Researcher: The target is the archaeal DNA sulfur modification protein DndE: MESFNRIRISSDSTIKLRTLKTRTGLTPNLLCRIGLCYSLNKGPTPKGITEIDEEGQEFNRYTLTGQFDIYIIALIKQRCLIDEINPKSSFIEQFKLHLNNGIQLMYGRVRSLMDINNLLDDTK

The starting nanobody, numbered sequentially along its chain, is: DVQLVESGGGLVQAGGSLGLSCAASGTTSNILLMGWYRQAPGKQREMVATSTKSGKTLYADSAKGRFTISRDNAKNTVYLQMNSLKPEDTAVYYCNYDKTDENGDWETYWGQGTQVTVSS

Predicted starting complex, target first:
């Protein structure tokens, strides 16, 4: 697993993240953290998406993950193992895929701050 | 801080065209998104078009095929070319700029708004 300090989302995810901020009032870091965890809990990322541009918002990884960095690392590794993906070779790729996927899922499901609670019900 | 100066609004006949521009001044480093929103009377402000620094664009369904966003990064200026205008495009149009830091905190700046009126 490669150590990294920065991660960048796609242009499309950046624009959708702007909309999510308007809808919820939450910061981009928090929205991305929620989206990442939601995507990891839902299952593997959709097949056929093998390239994501990295021309959007850049985040400091530790600000993105916050106090849960070590737990989020463990969740990504567990998701990889469940999906029969080698976490050693694919960790950073899976981080990026689930981060962008999480933003997409939230964009389609979250219209206001109260809808964050609906995400929790969906993941039970 | 960032100050936004809009121009180009006005009255136009249905089917006509209108170009808007919005220039940013002040502390313009780290501008991530430049875009256009509009607000019709009694409605919520809605996105019309947004452009990233790299030129990726997203349009509202109502704008696709008729409106074109472009930006001049050297001048920190965003443009909206509106063609085939319809009366339902009547609204106050606002430019917006999103400034970001490496922590992902965004600061959003809005222009004063410019009225676009499309007569039938």
């Amino acid at each position: 697993m490669e150590s990294f300090n920065r991660i960048r989302i796609s242009s499309d995810s950046t624009i959708k993240l702007r909309t999510l901020k308007t809808r919820t009032g939450l910061t981009p870091n928090l929205l991305c953290r929620i989206g990442l965890c939601y995507s990891l809990n839902k299952g593997p990322t959709p097949k056929g998406i093998t390239e994501i541009d990295e021309e959007g918002q850049e985040f400091n990884r530790y600000t993105l993950t916050g106090q849960f960095d070590i737990y989020i690392i463990a969740l990504i590794k567990q998701r990889c193992l469940i999906d029969e993906i080698n976490p050693k070779s694919s960790f950073i790729e899976q981080f990026k895929l689930h981060l962008n996927n999480g933003i997409q899922l939230m964009y389609g499901r979250v219209r206001s701050l109260m809808d964050i609670n609906n995400l929790l019900d969906d993941t039970k | 801080d960032v100050q936004l100066v809009e121009s180009g609004g006005g009255l136009v006949q249905a089917g006509g065209s209108l170009g808007l521009s919005c220039a940013a001044s002040g502390t313009t480093s780290n501008i991530l998104l430049m875009g256009w929103y509009r607000q019709a009377p009694g409605k919520q402000r809605e996105m019309v078009a947004t452009s990233t620094k790299s030129g990726k664009t997203l349009y509202a369904d109502s704008a696709k095929g008729r409106f074109t966003i472009s930006r001049d990064n050297a001048k920190n200026t965003v443009y909206l070319q509106m063609n085939s205008l319809k009366p339902e495009d009547t609204a106050v149009y606002y430019c917006n700029y999103d400034k970001t830091d490496e922590n992902g905190d965004w600061e959003t700046y809005w222009g004063q708004g410019t009225q676009v009126t499309v007569s039938s």

Modeller: Every structure and binding outcome here is a computed prediction, not a measurement.

Researcher: The first mutant has arginine in place of the binder's Leu32 and aspartate in place of Gly104. Leu32 rests on target Thr14 and Gln57, while Gly104 only grazes the target. What does this do to the strength of the complex?

Modeller: It is predicted to strengthen it, and both changes carry forward. The pose shifts. Asp104 forms a salt bridge with target Arg6 and a hydrogen bond to the target's Asn60 backbone, while Arg32 lies against the like-charged target Arg8. The aspartate looks the better match, but neither change appears alone.

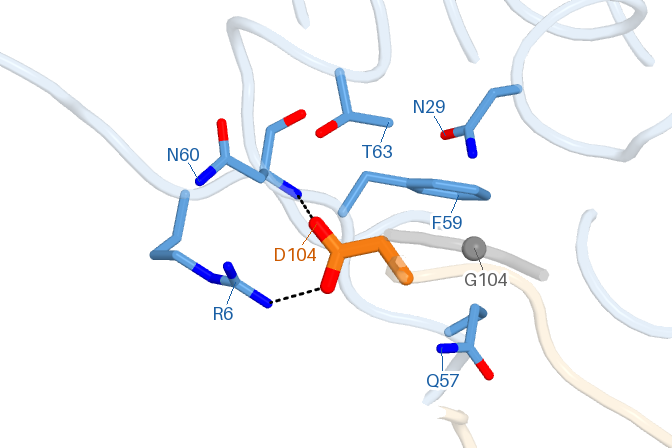
Aspartate in place of Gly104 near target Arg6 and Asn60, with the old side chain gray, the new orange and the target blue. The close-ups each come from a single predicted structure, whose polar contacts are dashed; the text goes by what most predictions agree on, which may be fewer bonds.

Researcher: Binder Leu58 now packs against target Ser11, Asp12 and Ile15. Gain, loss or no change from serine in its place?

Modeller: A large predicted loss, with no reliable pose. Serine is probably too small and polar to cover the target's hydrophobic Ile15.

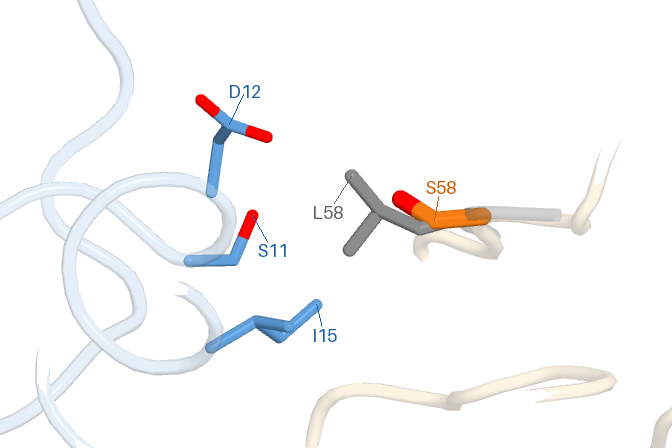
Serine in place of Leu58, with target Ser11, Asp12 and Ile15.

Researcher: Next come arginine in place of binder Thr52 and alanine in place of Thr100, which hydrogen-bond to target Glu55 and Gln57 respectively. Do they make a weaker binder?

Modeller: Yes, far weaker by prediction, and its placement is uncertain. Arginine may be too bulky, and alanine has no hydroxyl to offer Gln57; either could be responsible.

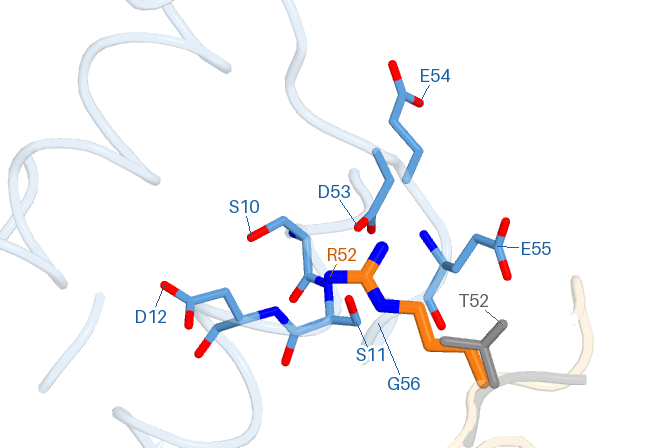
Arginine in place of Thr52, laid onto the earlier pose near target Glu55.

Researcher: Take tyrosine in place of binder Ser54, which hydrogen-bonds to target Glu55, and glutamine in place of Leu58, which touches target Ile15. Does this outperform the best design so far?

Modeller: No, it is predicted to underperform. Tyr54 leans on Glu55 without the hydrogen bond, and Gln58 keeps only target Asp12. Losing that bond or uncovering Ile15 could explain it.

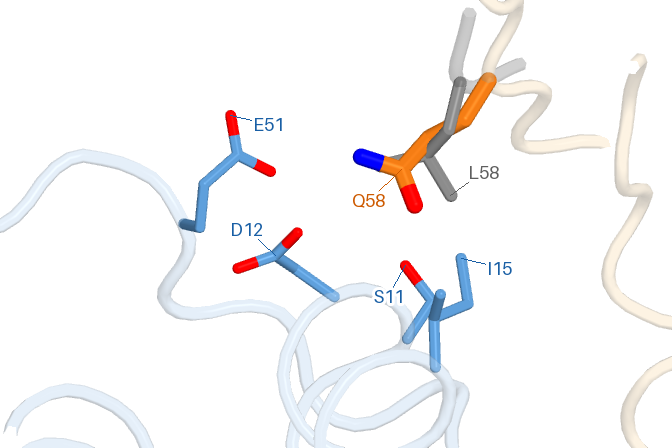
Glutamine in place of Leu58, with target Ser11, Asp12 and Ile15.

Researcher: Binder Lys53 brushes target Glu55, and binder Asp98 forms a salt bridge with target Arg18. What do arginine in place of Lys53 and threonine in place of Asp98 do to the complex?

Modeller: They weaken it greatly in the prediction, leaving no dependable pose. Lysine to arginine keeps the charge, so I suspect the removal of Arg18's acidic partner.

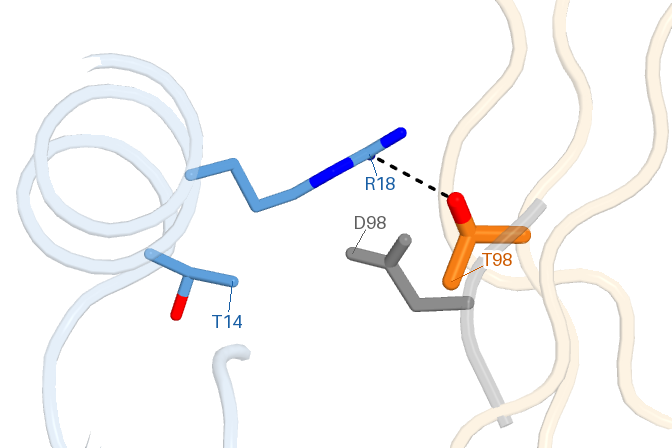
Threonine in place of Asp98, with target Thr14 and Arg18.

Researcher: Gain, loss or no change from lysine in place of binder Asn96, at the fringe of target Arg18?

Modeller: A predicted loss, without a settled pose. A positive charge so near Arg18 is probably repelled.

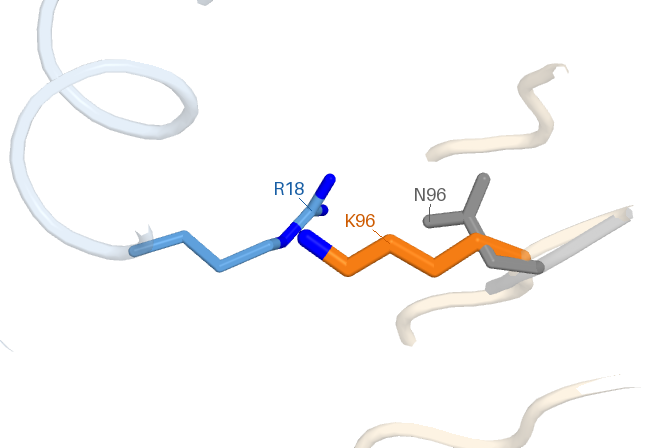
Lysine in place of Asn96, laid onto the earlier pose beside target Arg18.

Researcher: Would isoleucine in place of binder Thr52 and proline in place of Asp98 weaken binding? The originals pair with target Glu55 and Arg18, respectively.

Modeller: Yes, weaker binding is expected, and the pose is unclear. Neither replacement can make the old polar interaction, and proline may also distort the CDR3 backbone.

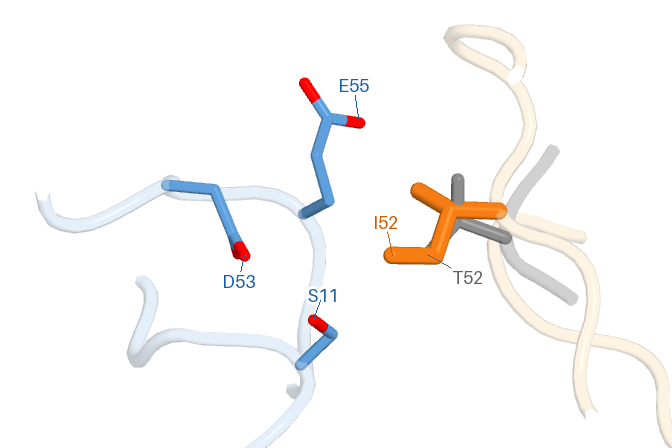
Isoleucine in place of Thr52, with target Ser11, Asp53 and Glu55.

Researcher: Binder Leu33 sits on target Ser11 and Thr14, and binder Leu58 on target Ser11, Asp12 and Ile15. Does isoleucine in place of Leu33, with arginine in place of Leu58, beat the best design so far?

Modeller: No, it falls short in the prediction and cannot be placed reliably. Isoleucine's earlier branching may fit poorly, or arginine's charge may not suit Ile15.

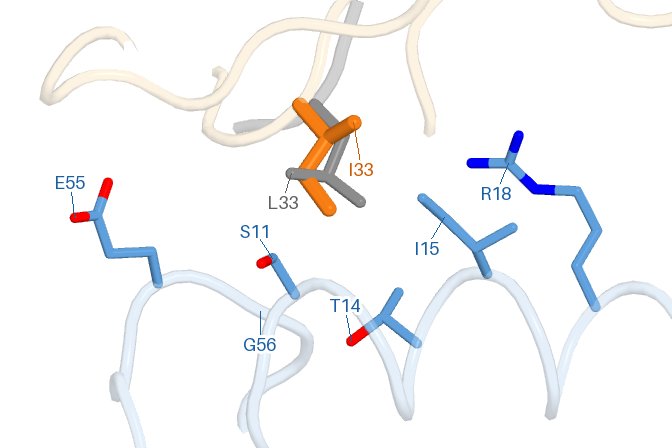
Isoleucine in place of Leu33, with target Ser11, Thr14 and Ile15.

Researcher: What about phenylalanine in place of that same Leu33, with leucine in place of binder Thr52, the partner of target Glu55?

Modeller: The modelled complex is much weaker, with no trustworthy pose. Both replacements are larger and may crowd the target's helix, and leucine cannot hydrogen-bond to Glu55.

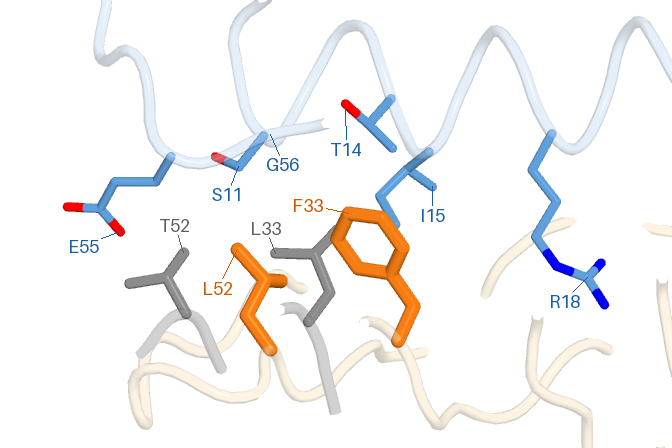
Phenylalanine in place of Leu33 and leucine in place of Thr52, with target Thr14, Ile15 and Glu55.

Researcher: Binder Arg32 still lies against target Arg8. Gain, loss or no change from aspartate in its place?

Modeller: A predicted loss, with the pose unresolved. Opposite charges ought to attract, so the known contacts don't explain this. Possibly the nearby target Glu55 repels the aspartate.

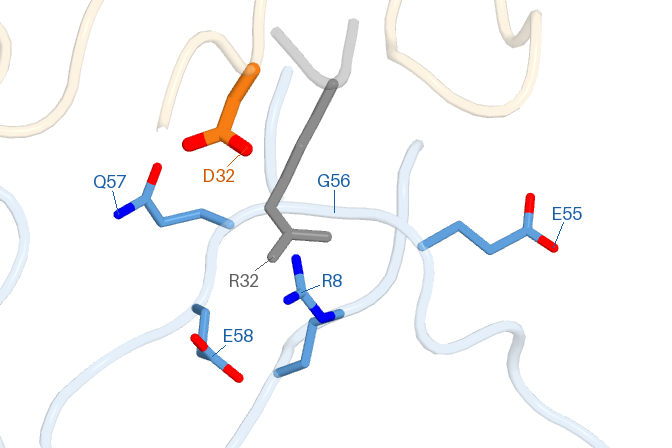
Aspartate in place of Arg32, with target Arg8, Glu55 and Glu58.

Researcher: Binder Lys56 makes a salt bridge with target Asp53. Does tyrosine in place of Lys56 make a weaker binder?

Modeller: Not weaker but far stronger, by prediction, so it becomes the best design so far. Tyr56 packs on target Ser11, Asp12 and Ile15 and hydrogen-bonds to Asp12. A ring with a polar tip probably suits this mixed helical surface. The pose shifts too: binder Thr52 leaves target Glu55, and binder Leu33 regains target Arg18.

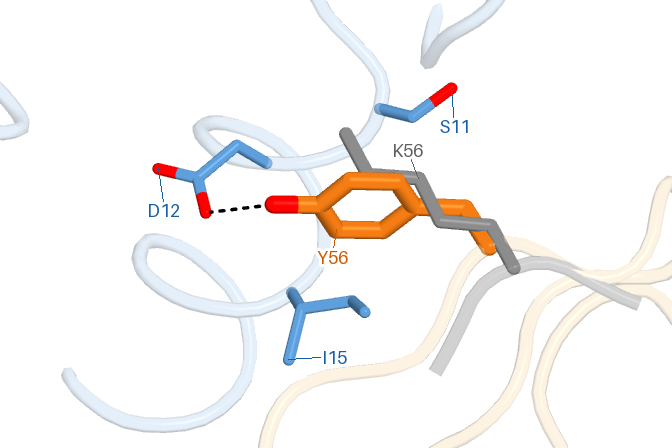
Tyrosine in place of Lys56 by target Ser11, Asp12 and Ile15, with the old binder laid onto the new pose.

Researcher: Binder Asp98 still packs and pairs with target Arg18. Does glutamate in its place outperform that design?

Modeller: No, it is predicted to do far worse. Glu98 keeps both the packing and the salt bridge, so the contacts give no explanation. Perhaps the extra length strains the fit.

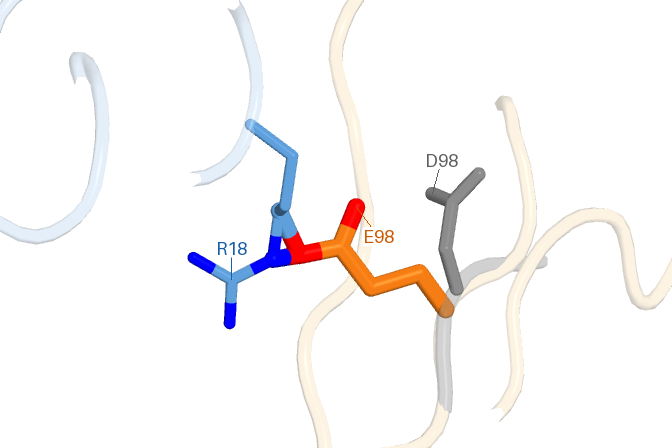
Glutamate in place of Asp98, with target Arg18.

Researcher: What do methionine in place of that Asp98 and asparagine in place of binder Asp104, now resting on target Phe59, do to the complex?

Modeller: They sharply weaken it in the prediction, and no clear pose emerges. Both remove a negative charge, and methionine cannot form the Arg18 salt bridge, a likely contributor.

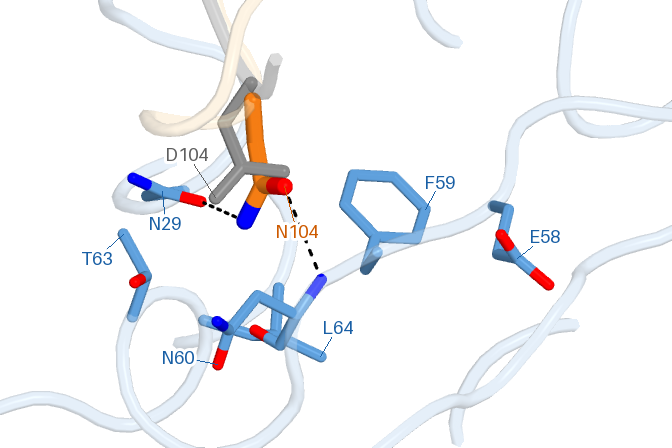
Asparagine in place of Asp104, with target Phe59, Asn60 and Thr63.

Researcher: Binder Arg32 now hydrogen-bonds to target Gln57 and the target's Gly56 backbone, while binder Glu102 has no lasting contact. Gain, loss or no change from lysine in place of Arg32 and isoleucine in place of Glu102?

Modeller: No notable change is predicted, and the mutant isn't kept. Neither new residue holds on to the target, which suggests that Arg32's hydrogen bonds add little.

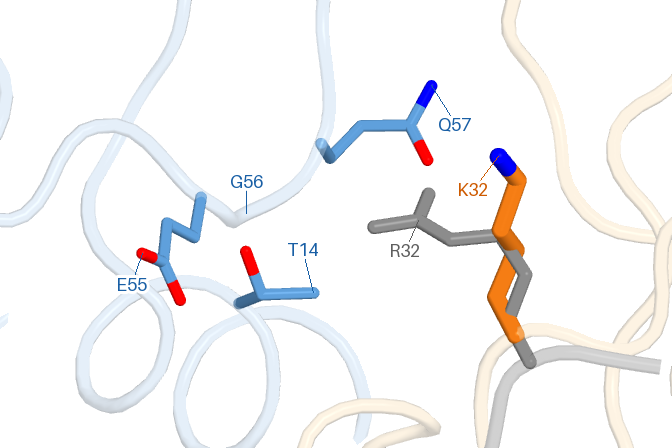
Lysine in place of Arg32, with target Gly56 and Gln57.

Researcher: Now take tyrosine in place of that Arg32, with aspartate in place of binder Leu58, which currently touches target Ile15 and Lys16. Is this a weaker binder?

Modeller: Yes, much weaker as modelled. Tyr32 packs on target Thr14 and Gly56 and hydrogen-bonds to the target's Glu55 backbone. Asp58 keeps Ile15 but loses Lys16, and binder Thr50 slips off Ile15. A charge against that hydrophobic side chain may be costly.

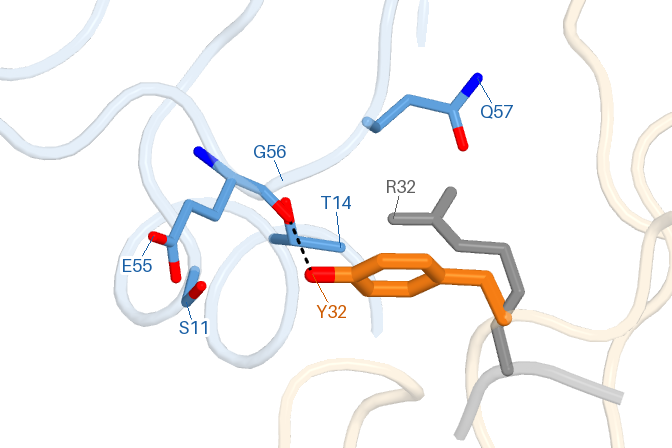
Tyrosine in place of Arg32, with target Thr14, Glu55 and Gly56.

Researcher: Suppose tyrosine in place of Arg32 comes instead with isoleucine in place of binder Thr108, which lies on target Arg18. Does that outperform the best design so far?

Modeller: Yes, it is predicted to, and both changes carry forward. Tyr32 again meets target Thr14 and the Glu55 backbone. Ile108 stays on Arg18, perhaps suiting its nonpolar stem, and binder Asp105 gains target Thr27 and Pro28. The credit can't be divided, but this points to Asp58 as the previous mutant's problem.

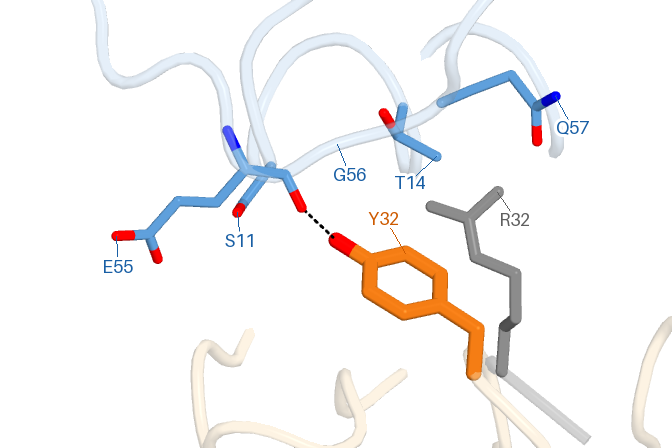
Tyrosine in place of Arg32, with target Thr14, Glu55 and Gln57.

Researcher: Binder Trp106 spans target Thr14, Leu17, Arg18, Lys21, Pro28 and Gln57, hydrogen-bonding to the last. What does threonine in its place do to the complex?

Modeller: Nothing notable in the prediction, so tryptophan stays. Thr106 reaches only Arg18 and Pro28. New contacts may compensate, including binder Leu33 on target Ile15 and a hydrogen bond from binder Tyr37 to target Thr19.

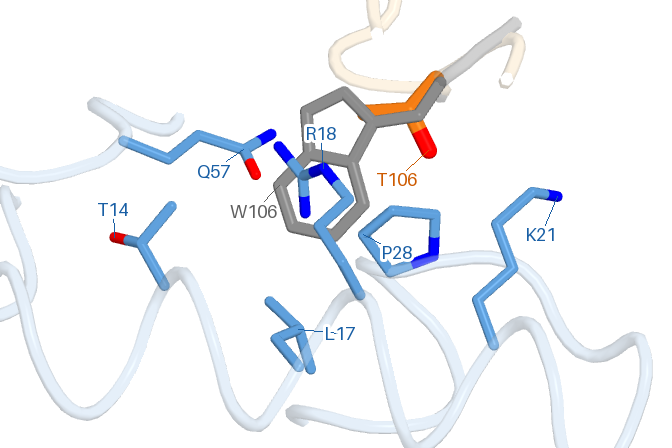
Threonine in place of Trp106, with target Arg18, Lys21 and Pro28.

Researcher: Which design is best overall?

Modeller: The one carrying Tyr32, Tyr56, Asp104 and Ile108. It has a confidently modelled interface and is predicted to bind far better than the start. Its sequence is: DVQLVESGGGLVQAGGSLGLSCAASGTTSNIYLMGWYRQAPGKQREMVATSTKSGYTLYADSAKGRFTISRDNAKNTVYLQMNSLKPEDTAVYYCNYDKTDENDDWEIYWGQGTQVTVSS

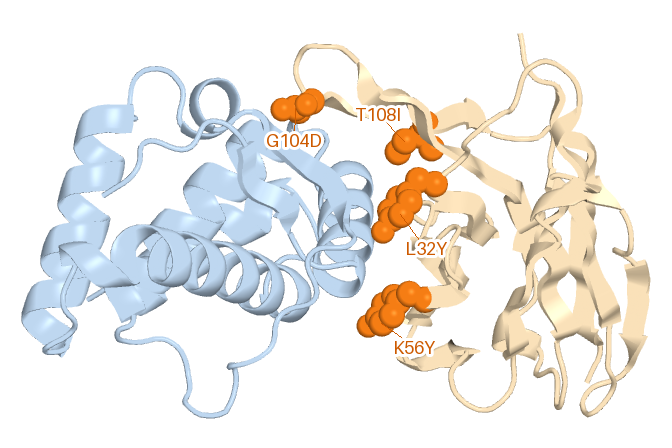
The final complex, with the target pale blue, the binder pale orange and side chains that differ from the start as orange spheres.

Researcher: What does this target want from a binder?

Modeller: The predictions favor covering its helix around Ile15 and Arg18. At Ile15 they favor binder Leu58 and Tyr56, whose polar tip also reaches target Asp12. At Arg18 they favor a short acid, binder Asp98, flanked by uncharged Leu33, Tyr37, Asn96 and Ile108. Binder Tyr32 by target Thr14 and Asp104 by target Asn60 fit well, though each arrived with another change. Binder Trp106 makes broad contact yet appears replaceable by threonine.

They disfavor serine at binder position 58, and probably other polar or charged residues there, as well as lysine at 96, aspartate at 32, and even glutamate at 98. Replacing binder Leu33 or Thr52 also fared poorly, though only in combinations and before Tyr56 shifted the pose.